Designing a minibinder against a Corynebacterium SRPBCC domain protein

A tryptophan on one of the target's helices is the landmark of this site, its broad indole ring set in a surface rich in aspartate and glutamate. The target is an SRPBCC domain-containing protein from Corynebacterium, and the binder is a 67-residue miniprotein. All structures and binding effects described here come from computation, not from experiment.

Target sequence: MGKLVGMTREKRGQISANVLSIPTIFDHPRDHVWKFVTTSETLVTFYGSFSGDPASGEVTLIMVEAPDNPGTAVINRCVAPELLDVTLSDGEGNPWSLILKLEALDDDHTRVEFIQDIAGFETMAADVGAGWEFYIDRWVAAMAGEDVEKIAWEDYAPLAQQYEPEVNGSPS

Starting binder sequence: RIIYENKDVSIPAPFLFFLFNLDDDDGVVLKEITLLVYFREDGKSRRRRARATFFKKDGELYVRVER

Folding the sequences together gives this model.
Amino acid sequence: MGKLVGMTREKRGQISANVLSIPTIFDHPRDHVWKFVTTSETLVTFYGSFSGDPASGEVTLIMVEAPDNPGTAVINRCVAPELLDVTLSDGEGNPWSLILKLEALDDDHTRVEFIQDIAGFETMAADVGAGWEFYIDRWVAAMAGEDVEKIAWEDYAPLAQQYEPEVNGSPS
Amino acid sequence: RIIYENKDVSIPAPFLFFLFNLDDDDGVVLKEITLLVYFREDGKSRRRRARATFFKKDGELYVRVER
């Protein structure tokens, strides 16, 4: 989880070539990490719930922080337990392409790579990076049986300042 | 960066995939939505549901949050 209290948090992710990538190590077997993020009843503990049949290729997503605004998750590719490729949209706006890749490091540890194409919304990409680190750390806390509500957004909001120089892809 | 008209307010951005057409003209309301907003009051962060209006101005993305 990194430094949490009394210290400035350092970002884990990077934006390069219009791709946001956030690596995270989970202290759980890959099958467990996969099931936690692909099961509505566990996903809702940190991000949102979904309904519908994933085998149809799409589900309705309702996020915990915007419950009056259902969206659609189109499942572009799912290779359990290692790859989930989805497109999020509300049918009106710019769809978001998200990829989760899970790699088993050993029987009890999983590396998760969160990947998002930020082309077309560079103006908010730094805020998006900070926000995903916040929700990914909520995922880690939820799996550990910890109180997700003790993850404080105020510790993550400043990460946008660390992402911002990377958004324009400038080597300087 | 999202620019807040309100002081001491912030929103986790991953819920914002419904911001339509970030290339719209300046002054155009892109989206009006009720979501959880984080307010900094007396040095503490508090969150509550609030109405937020996202709009474009001078090429930048702005948000105005109502109480």
């Amino acid at each position: 989880m990194g430094k949490l209290v009394g210290m400035t948090r350092e970002k884990r992710g990077q934006i390069s070539a219009n791709v946001l990538s956030i690596p995270t190590i989970f202290d759980h077997p890959r099958d467990h990490v996969w099931k936690f993020v692909t099961t509505s009843e566990t996903l809702v503990t940190f991000y949102g719930s979904f309904s519908g049949d994933p085998a149809s290729g799409e589900v309705t997503l309702i996020m915990v922080e915007a419950p009056d605004n259902p969206g659609t998750a189109v499942i572009n590719r799912c290779v359990a337990p290692e790859l989930l490729d989805v497109t999020l949209s509300d049918g009106e706006g710019n769809p978001w392409s998200l990829i989760l890749k899970l790699e088993a490091l050993d029987d009890d540890h999983t590396r998760v790579e969160f990947i998002q194409d930020i082309a077309g919304f560079e103006t908010m990409a730094a805020d998006v990076g900070a926000g995903w680190e916040f929700y990914i750390d909520r995922w880690v806390a939820a799996m550990a049986g910890e109180d997700v509500e003790k993850i404080a957004w105020e510790d993550y909001a400043p990460l946008a300042q660390q992402y911002e120089p990377e958004v324009n892809g400038s080597p300087s | 960066r999202i620019i807040y008209e309100n002081k001491d307010v912030s929103i986790p951005a991953p819920f914002l995939f419904f911001l339509f057409n970030l290339d719209d003209d300046d002054g155009v309301v892109l989206k009006e939505i009720t979501l959880l907003v984080y307010f900094r009051e007396d040095g503490k962060s508090r969150r509550r549901r609030a109405r937020a209006t996202f709009f474009k101005k001078d090429g930048e993305l702005y948000v105005r949050v109502e109480r």

That tryptophan is the target's Trp153. In the starting model, binder Pro12 rests against it and against target Phe134 and Tyr135. Pro12 belongs to a hydrophobic binder loop that also reaches target Met63, Trp96 and Met124. The binder's first strand runs past the target loop around Glu65, while its arginines and a lysine pair with acidic target residues. Each trial makes one or more swaps in the best design so far and is judged against it.

Trial 1 makes R1S+F15Y+Y38W, and predicted binding is reduced. At the binder's N-terminus, Arg1 forms salt bridges with target Asp127 and Glu164. Serine keeps the backbone hydrogen bond to target Thr123 but offers Glu164 only a neutral hydrogen bond. In the hydrophobic loop, Tyr15 packs much as Phe15 does. On the first strand, Trp38 lies against target Phe134 and Trp153 but lacks the hydrogen bond that Tyr38 makes to Glu65. The lost polar contacts are plausible causes, though the swaps cannot be judged separately.

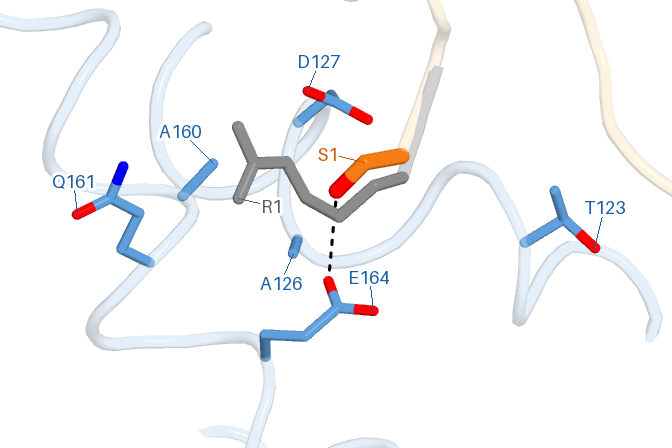
Close-up of R1S near target Thr123, Asp127 and Glu164, with the old side chain in gray, the new one in orange and target residues in blue. These views use one predicted model apiece and draw its polar contacts as dashes; the description keeps to bonds found in a majority of the models.

Trial 2 tries F17M, which leaves predicted binding essentially unchanged. Binder Phe17, in the hydrophobic loop, lies against target residues including Met63, Asp90 and Trp96. Methionine keeps Trp96 and otherwise settles against Phe121, Met124 and Val128. A flexible nonpolar chain apparently finds enough greasy surface to make up for the ring. The starting design stays in place.

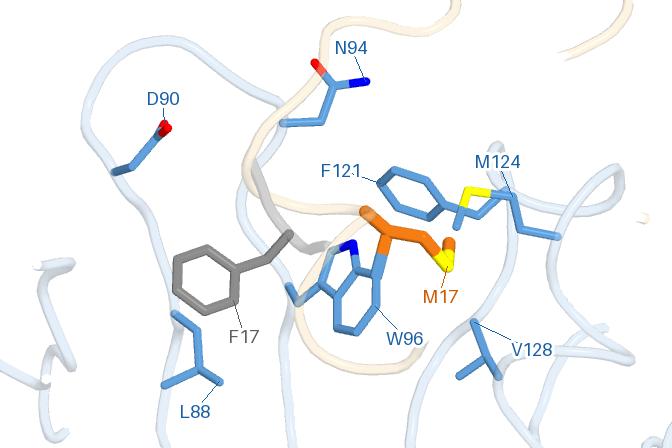
Close-up of F17M among target Asp90, Trp96, Phe121, Met124 and Val128.

In trial 3, K31R is expected neither to help nor to hurt. Lys31, on the binder's first strand, forms a salt bridge with target Asp90. Arginine preserves it, reaches Glu92 as well and hydrogen-bonds to Asn69. Either positive side chain seems to suit this acidic loop, and a longer list of contacts need not mean a better design. Lysine is retained.

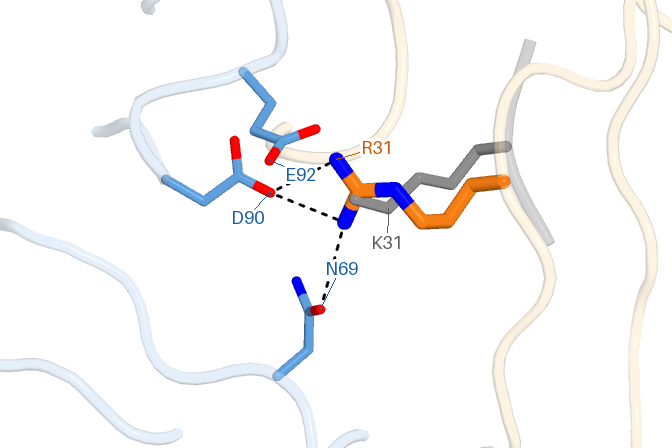
Close-up of K31R with target Asn69, Asp90 and Glu92.

Trial 4 is L16A, and again predicted binding is about the same. Leu16 packs against target Met124 from the binder's hydrophobic loop, whereas alanine only grazes Met124 and Trp96. Trimming a side chain to a methyl group is a useful test of its worth, and the result suggests that this one contributes little. The swap is not kept.

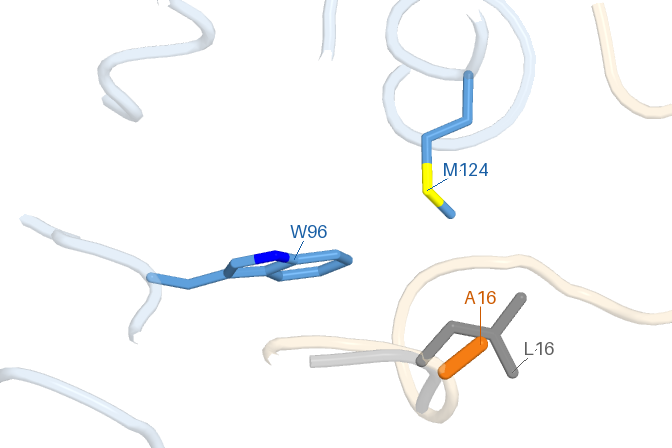
Close-up of L16A beside target Trp96 and Met124.

With L36N in trial 5, predicted binding is improved. Position 36 lies on the binder's first strand, and both leucine and asparagine pack against target Glu65 and share a backbone hydrogen bond with it. Those contacts alone do not explain the gain. A reasonable inference is that an amide, which can donate hydrogen bonds, is a better neighbor for a carboxylate than a hydrocarbon is. Asn36 is carried forward.

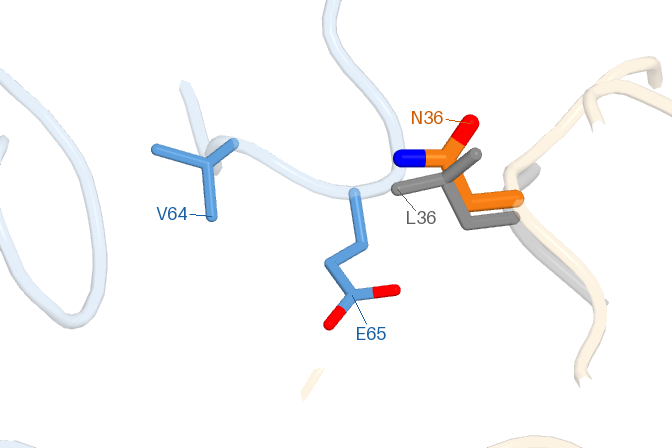
Close-up of L36N with target Val64 and Glu65.

Trial 6 makes L35V next door, and the swap is expected to help. Binder Leu35 packs against target Ala66, while the shorter valine merely brushes Glu65 and Ala66. The new contacts appear farther along the binder: the backbone of Phe39 hydrogen-bonds to target Glu154, and Arg40 packs against Glu154 and forms a salt bridge with Asp155. Valine favors strand conformations, and its smaller size may let the strand seat better. The best design so far now carries L35V+L36N.

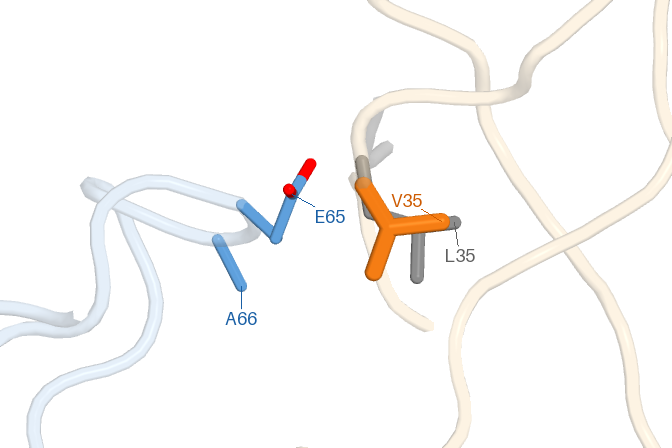
Close-up of L35V beside target Glu65 and Ala66.

Trial 7 introduces F15K, which is expected to hurt. Binder Phe15 packs against target Met63. Lysine still touches Met63 and adds a salt bridge to Glu65, but binder Asn36 loses a hydrogen bond that it makes to Glu65 in the best design so far, and Leu16 leaves target Met124. The new charge may compete for a glutamate that already has a partner, and a slender chain probably covers Met63 less well than a ring. Phenylalanine stays.

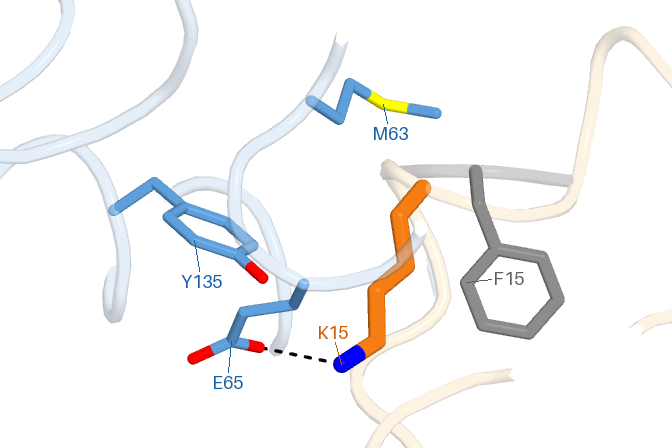
Close-up of F15K with target Met63, Glu65 and Tyr135.

Trial 8 combines I2Y+F20Q+L22M, and predicted binding is greatly reduced. Near the binder's N-terminus, Ile2 packs against target Asp127 and hydrogen-bonds to it through the backbone. Tyrosine gives up both contacts for Met124, and neighboring Arg1 loses its salt bridge to target Glu164. In the loop, Gln20 packs against target Phe121 where Phe20 only skims the region around Gly93, and Met22 loses the faint contacts of Leu22. A dislodged N-terminus is a plausible explanation, but no single swap is isolated here.

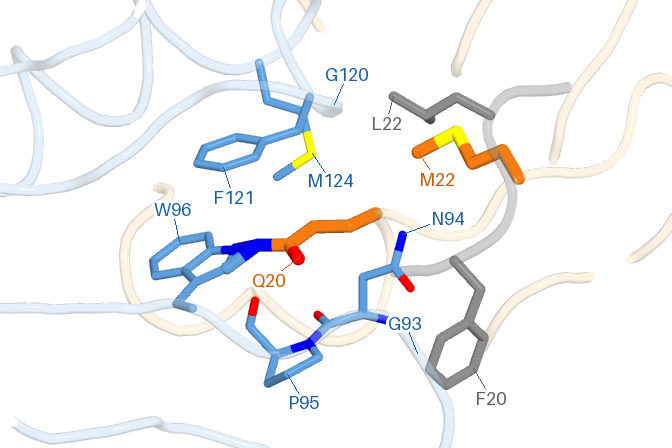
Close-up of F20Q and L22M near target Gly93, Asn94, Trp96, Gly120 and Phe121.

For L19P, in trial 9, predicted binding holds steady. Binder Leu19 just reaches target Gly93, and proline makes similarly light contact with Asp90, Glu92 and Gly93, while binder Phe18 slips off Asp90. Proline restricts the backbone and cannot donate a backbone hydrogen bond, yet this peripheral loop position seems to tolerate it. The design keeps leucine.

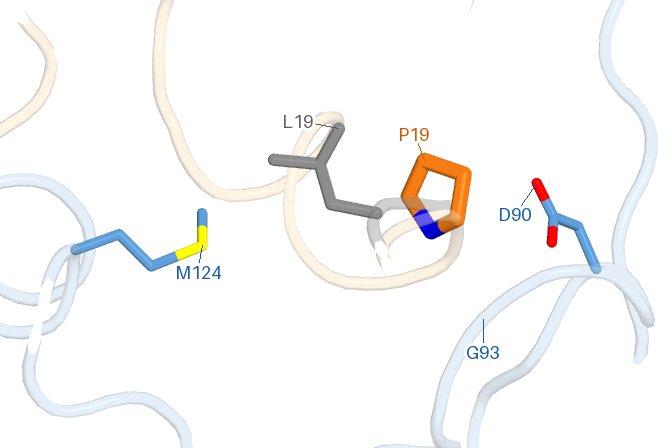
Close-up of L19P with target Asp90, Gly93 and Met124.

Trial 10 makes K31V+F39M+R47N, which is expected to hurt a great deal. On the binder's first strand, Val31 cannot reproduce the salt bridges that Lys31 now makes to target Asp90 and Glu92, and Met39 lacks the backbone hydrogen bond to Glu154. On the second strand, Asn47 only grazes target Glu149, the salt-bridge partner of Arg47. The pairing of binder Arg40 with target Asp155 also disappears. Removing positive charge from a binder facing so acidic a surface is a likely cost, although each swap's share is unknown.

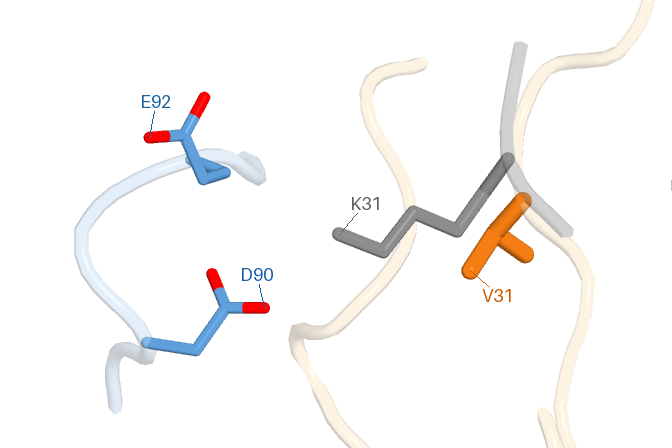
Close-up of K31V with target Asp90 and Glu92.

Trial 11 takes L22M alone, and predicted binding is effectively unchanged. Leucine lightly touches target Gly120, Phe121 and Thr123, and methionine just Gly120, so this binder loop position appears to sit at the fringe. Leucine remains. The result also suggests that the loss in trial 8 comes from I2Y, F20Q or the combination of swaps.

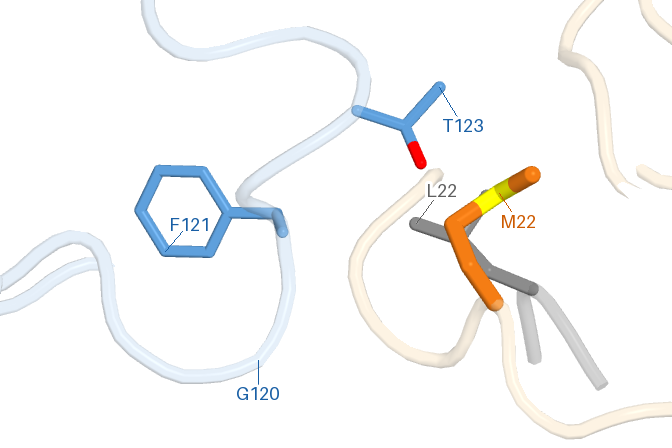
Close-up of L22M near target Gly120, Phe121 and Thr123.

In trial 12, L19P+L22E+T34N gives improved predicted binding. None of the new binder side chains makes a firm contact. Pro19 skims target Asn94, Gly120 and Phe121, Glu22 has no lasting partner, and Asn34, on the first strand, brushes the Glu65 loop much as threonine does. Their surroundings shift, however. Binder Phe18 moves from target Met63 and Asp90 to Met124, which Leu16 leaves, and binder Phe20 and Leu61 both come to rest on target Thr123. The gain may reflect a better fit against this helix. L19P alone makes no difference in trial 9, so the credit stays with the set, which joins L35V+L36N in the best design so far.

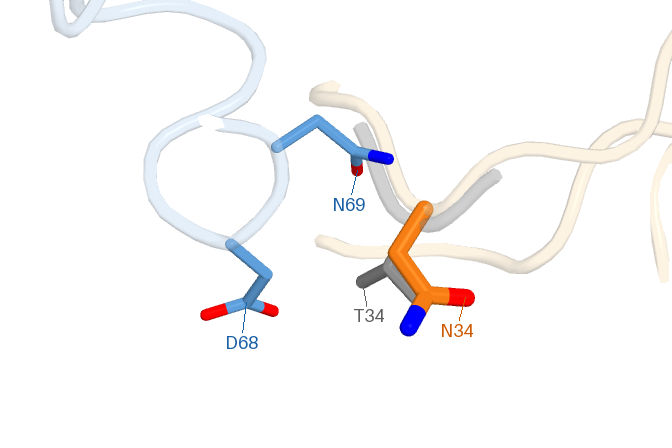
Close-up of T34N beside target Asp68 and Asn69.

Trial 13 tests R49H, with predicted binding much the same. Arg49, on the binder's second strand, packs against target Pro67 and forms a salt bridge with Asp68. Histidine keeps the packing and substitutes a hydrogen bond. A polar partner seems sufficient for this aspartate, even without a full charge. Arginine is left in place.

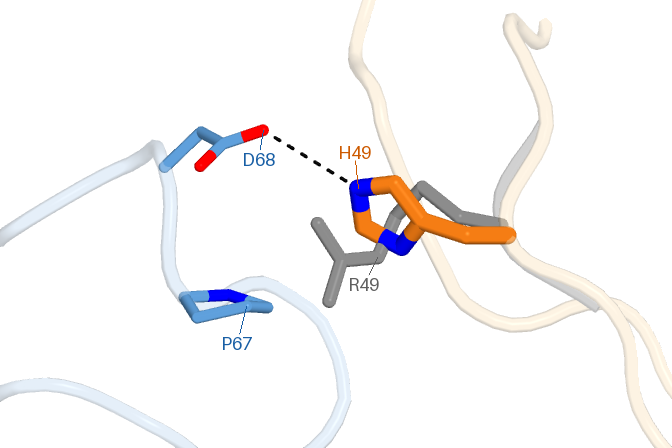
Close-up of R49H with target Pro67 and Asp68.

Trial 14 makes P12V, and predicted binding is sharply reduced. Binder Pro12 nestles against target Phe134, Tyr135 and Trp153. With valine, no reliable bound arrangement emerges, so its contacts cannot be described. Proline rings stack well on aromatic faces and also fix the local backbone. Valine is similar in size and also nonpolar, which suggests that ring shape or loop rigidity is what counts here.

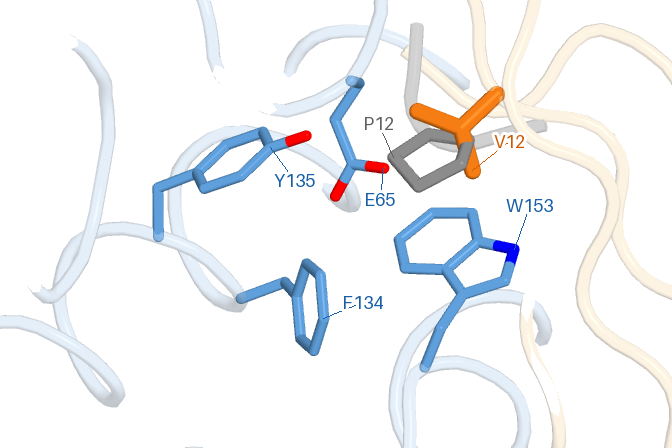
Close-up of P12V, with the variant laid onto the earlier design's pose, near target Glu65, Phe134, Tyr135 and Trp153.

R47G, in trial 15, is expected to hurt badly. Glycine removes the binder's salt bridge to target Glu149, and the nearby links from binder Phe39 to target Glu154 and from Arg40 to Asp155 go too. This single swap shows that the position matters, consistent with trial 10. The lost charge is a likely reason, though glycine may also loosen the second strand.

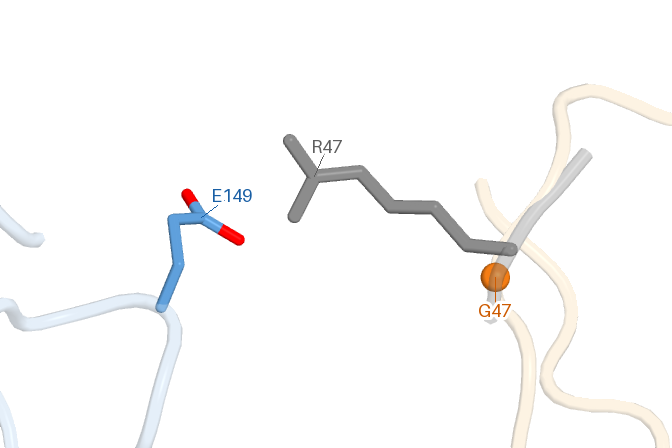
Close-up of R47G with target Glu149.

Trial 16 tries V35Y, and predicted binding is heavily reduced. Tyrosine packs against target Ala66, as the original leucine does, and binder Arg47 gains a salt bridge to target Glu65. But the contacts of binder Phe39 and Arg40 with target Glu154 and Asp155, the ones that arrive with valine, are lost. Across leucine, valine and tyrosine, the smallest fares best, which suggests that bulk here keeps the rest of the strand from settling.

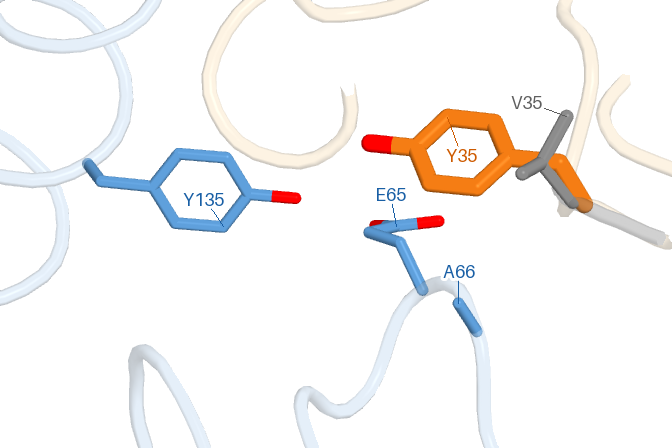
Close-up of V35Y with target Glu65, Ala66 and Tyr135.

Trial 17 makes L61E, which is expected to hurt severely. Leu61, on the binder's third strand, packs against target Thr123 and Met124. Glutamate trades that packing for a hydrogen bond to Thr123, and the neighbors rearrange: despite some new packing, binder Ile2 no longer rests on target Asp127, Phe17 leaves Trp96 and Phe20 leaves Thr123. A carboxylate is probably a poor match for a nonpolar patch on an already acidic target.

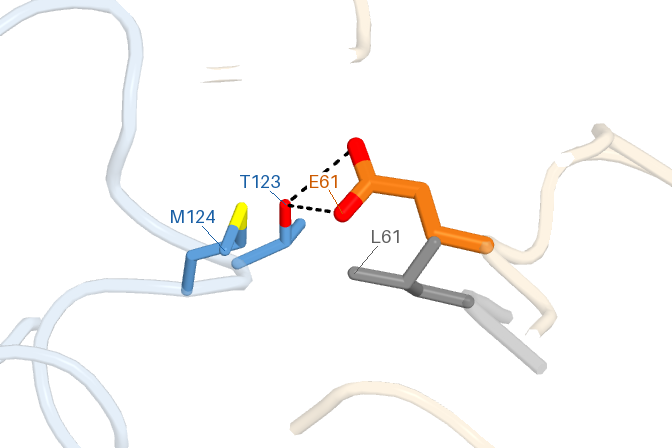
Close-up of L61E with target Thr123 and Met124.

The overall best is the design from trial 12, carrying L19P+L22E+T34N+L35V+L36N. Its predicted binding is greatly improved over the start, and its interface is modelled with confidence.

Final binder sequence: RIIYENKDVSIPAPFLFFPFNEDDDDGVVLKEINVNVYFREDGKSRRRRARATFFKKDGELYVRVER

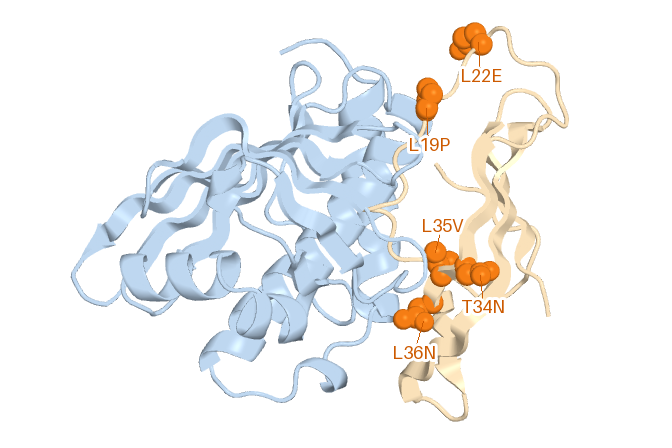
The whole final complex, with the target in pale blue, the binder in pale orange and the side chains that differ from the start as orange spheres.

Against this target, the predictions favor a nonpolar center bordered by polar and positive groups. The center needs proline at binder position 12 against target Phe134, Tyr135 and Trp153, phenylalanine rather than lysine at 15 by Met63, and leucine rather than glutamate at 61 over Thr123 and Met124. Position 17 accepts phenylalanine or methionine. Beside the target's Glu65 loop, the binder does best with a compact valine at 35 and a polar asparagine at 36.

At the border, the predictions favor binder Arg47 facing target Glu149 and an undisturbed approach of Phe39 and Arg40 to Glu154 and Asp155. Binder Arg1, Ile2, Tyr38 and a positive residue at 31 also look worth keeping, though the evidence comes from combined swaps. Positions 16, 19, 22 and 49 tolerate the changes tried. The things to avoid are replacing Pro12, adding bulk at 35, placing charge on the nonpolar patches and stripping away the positive side chains that meet the target's acidic rim.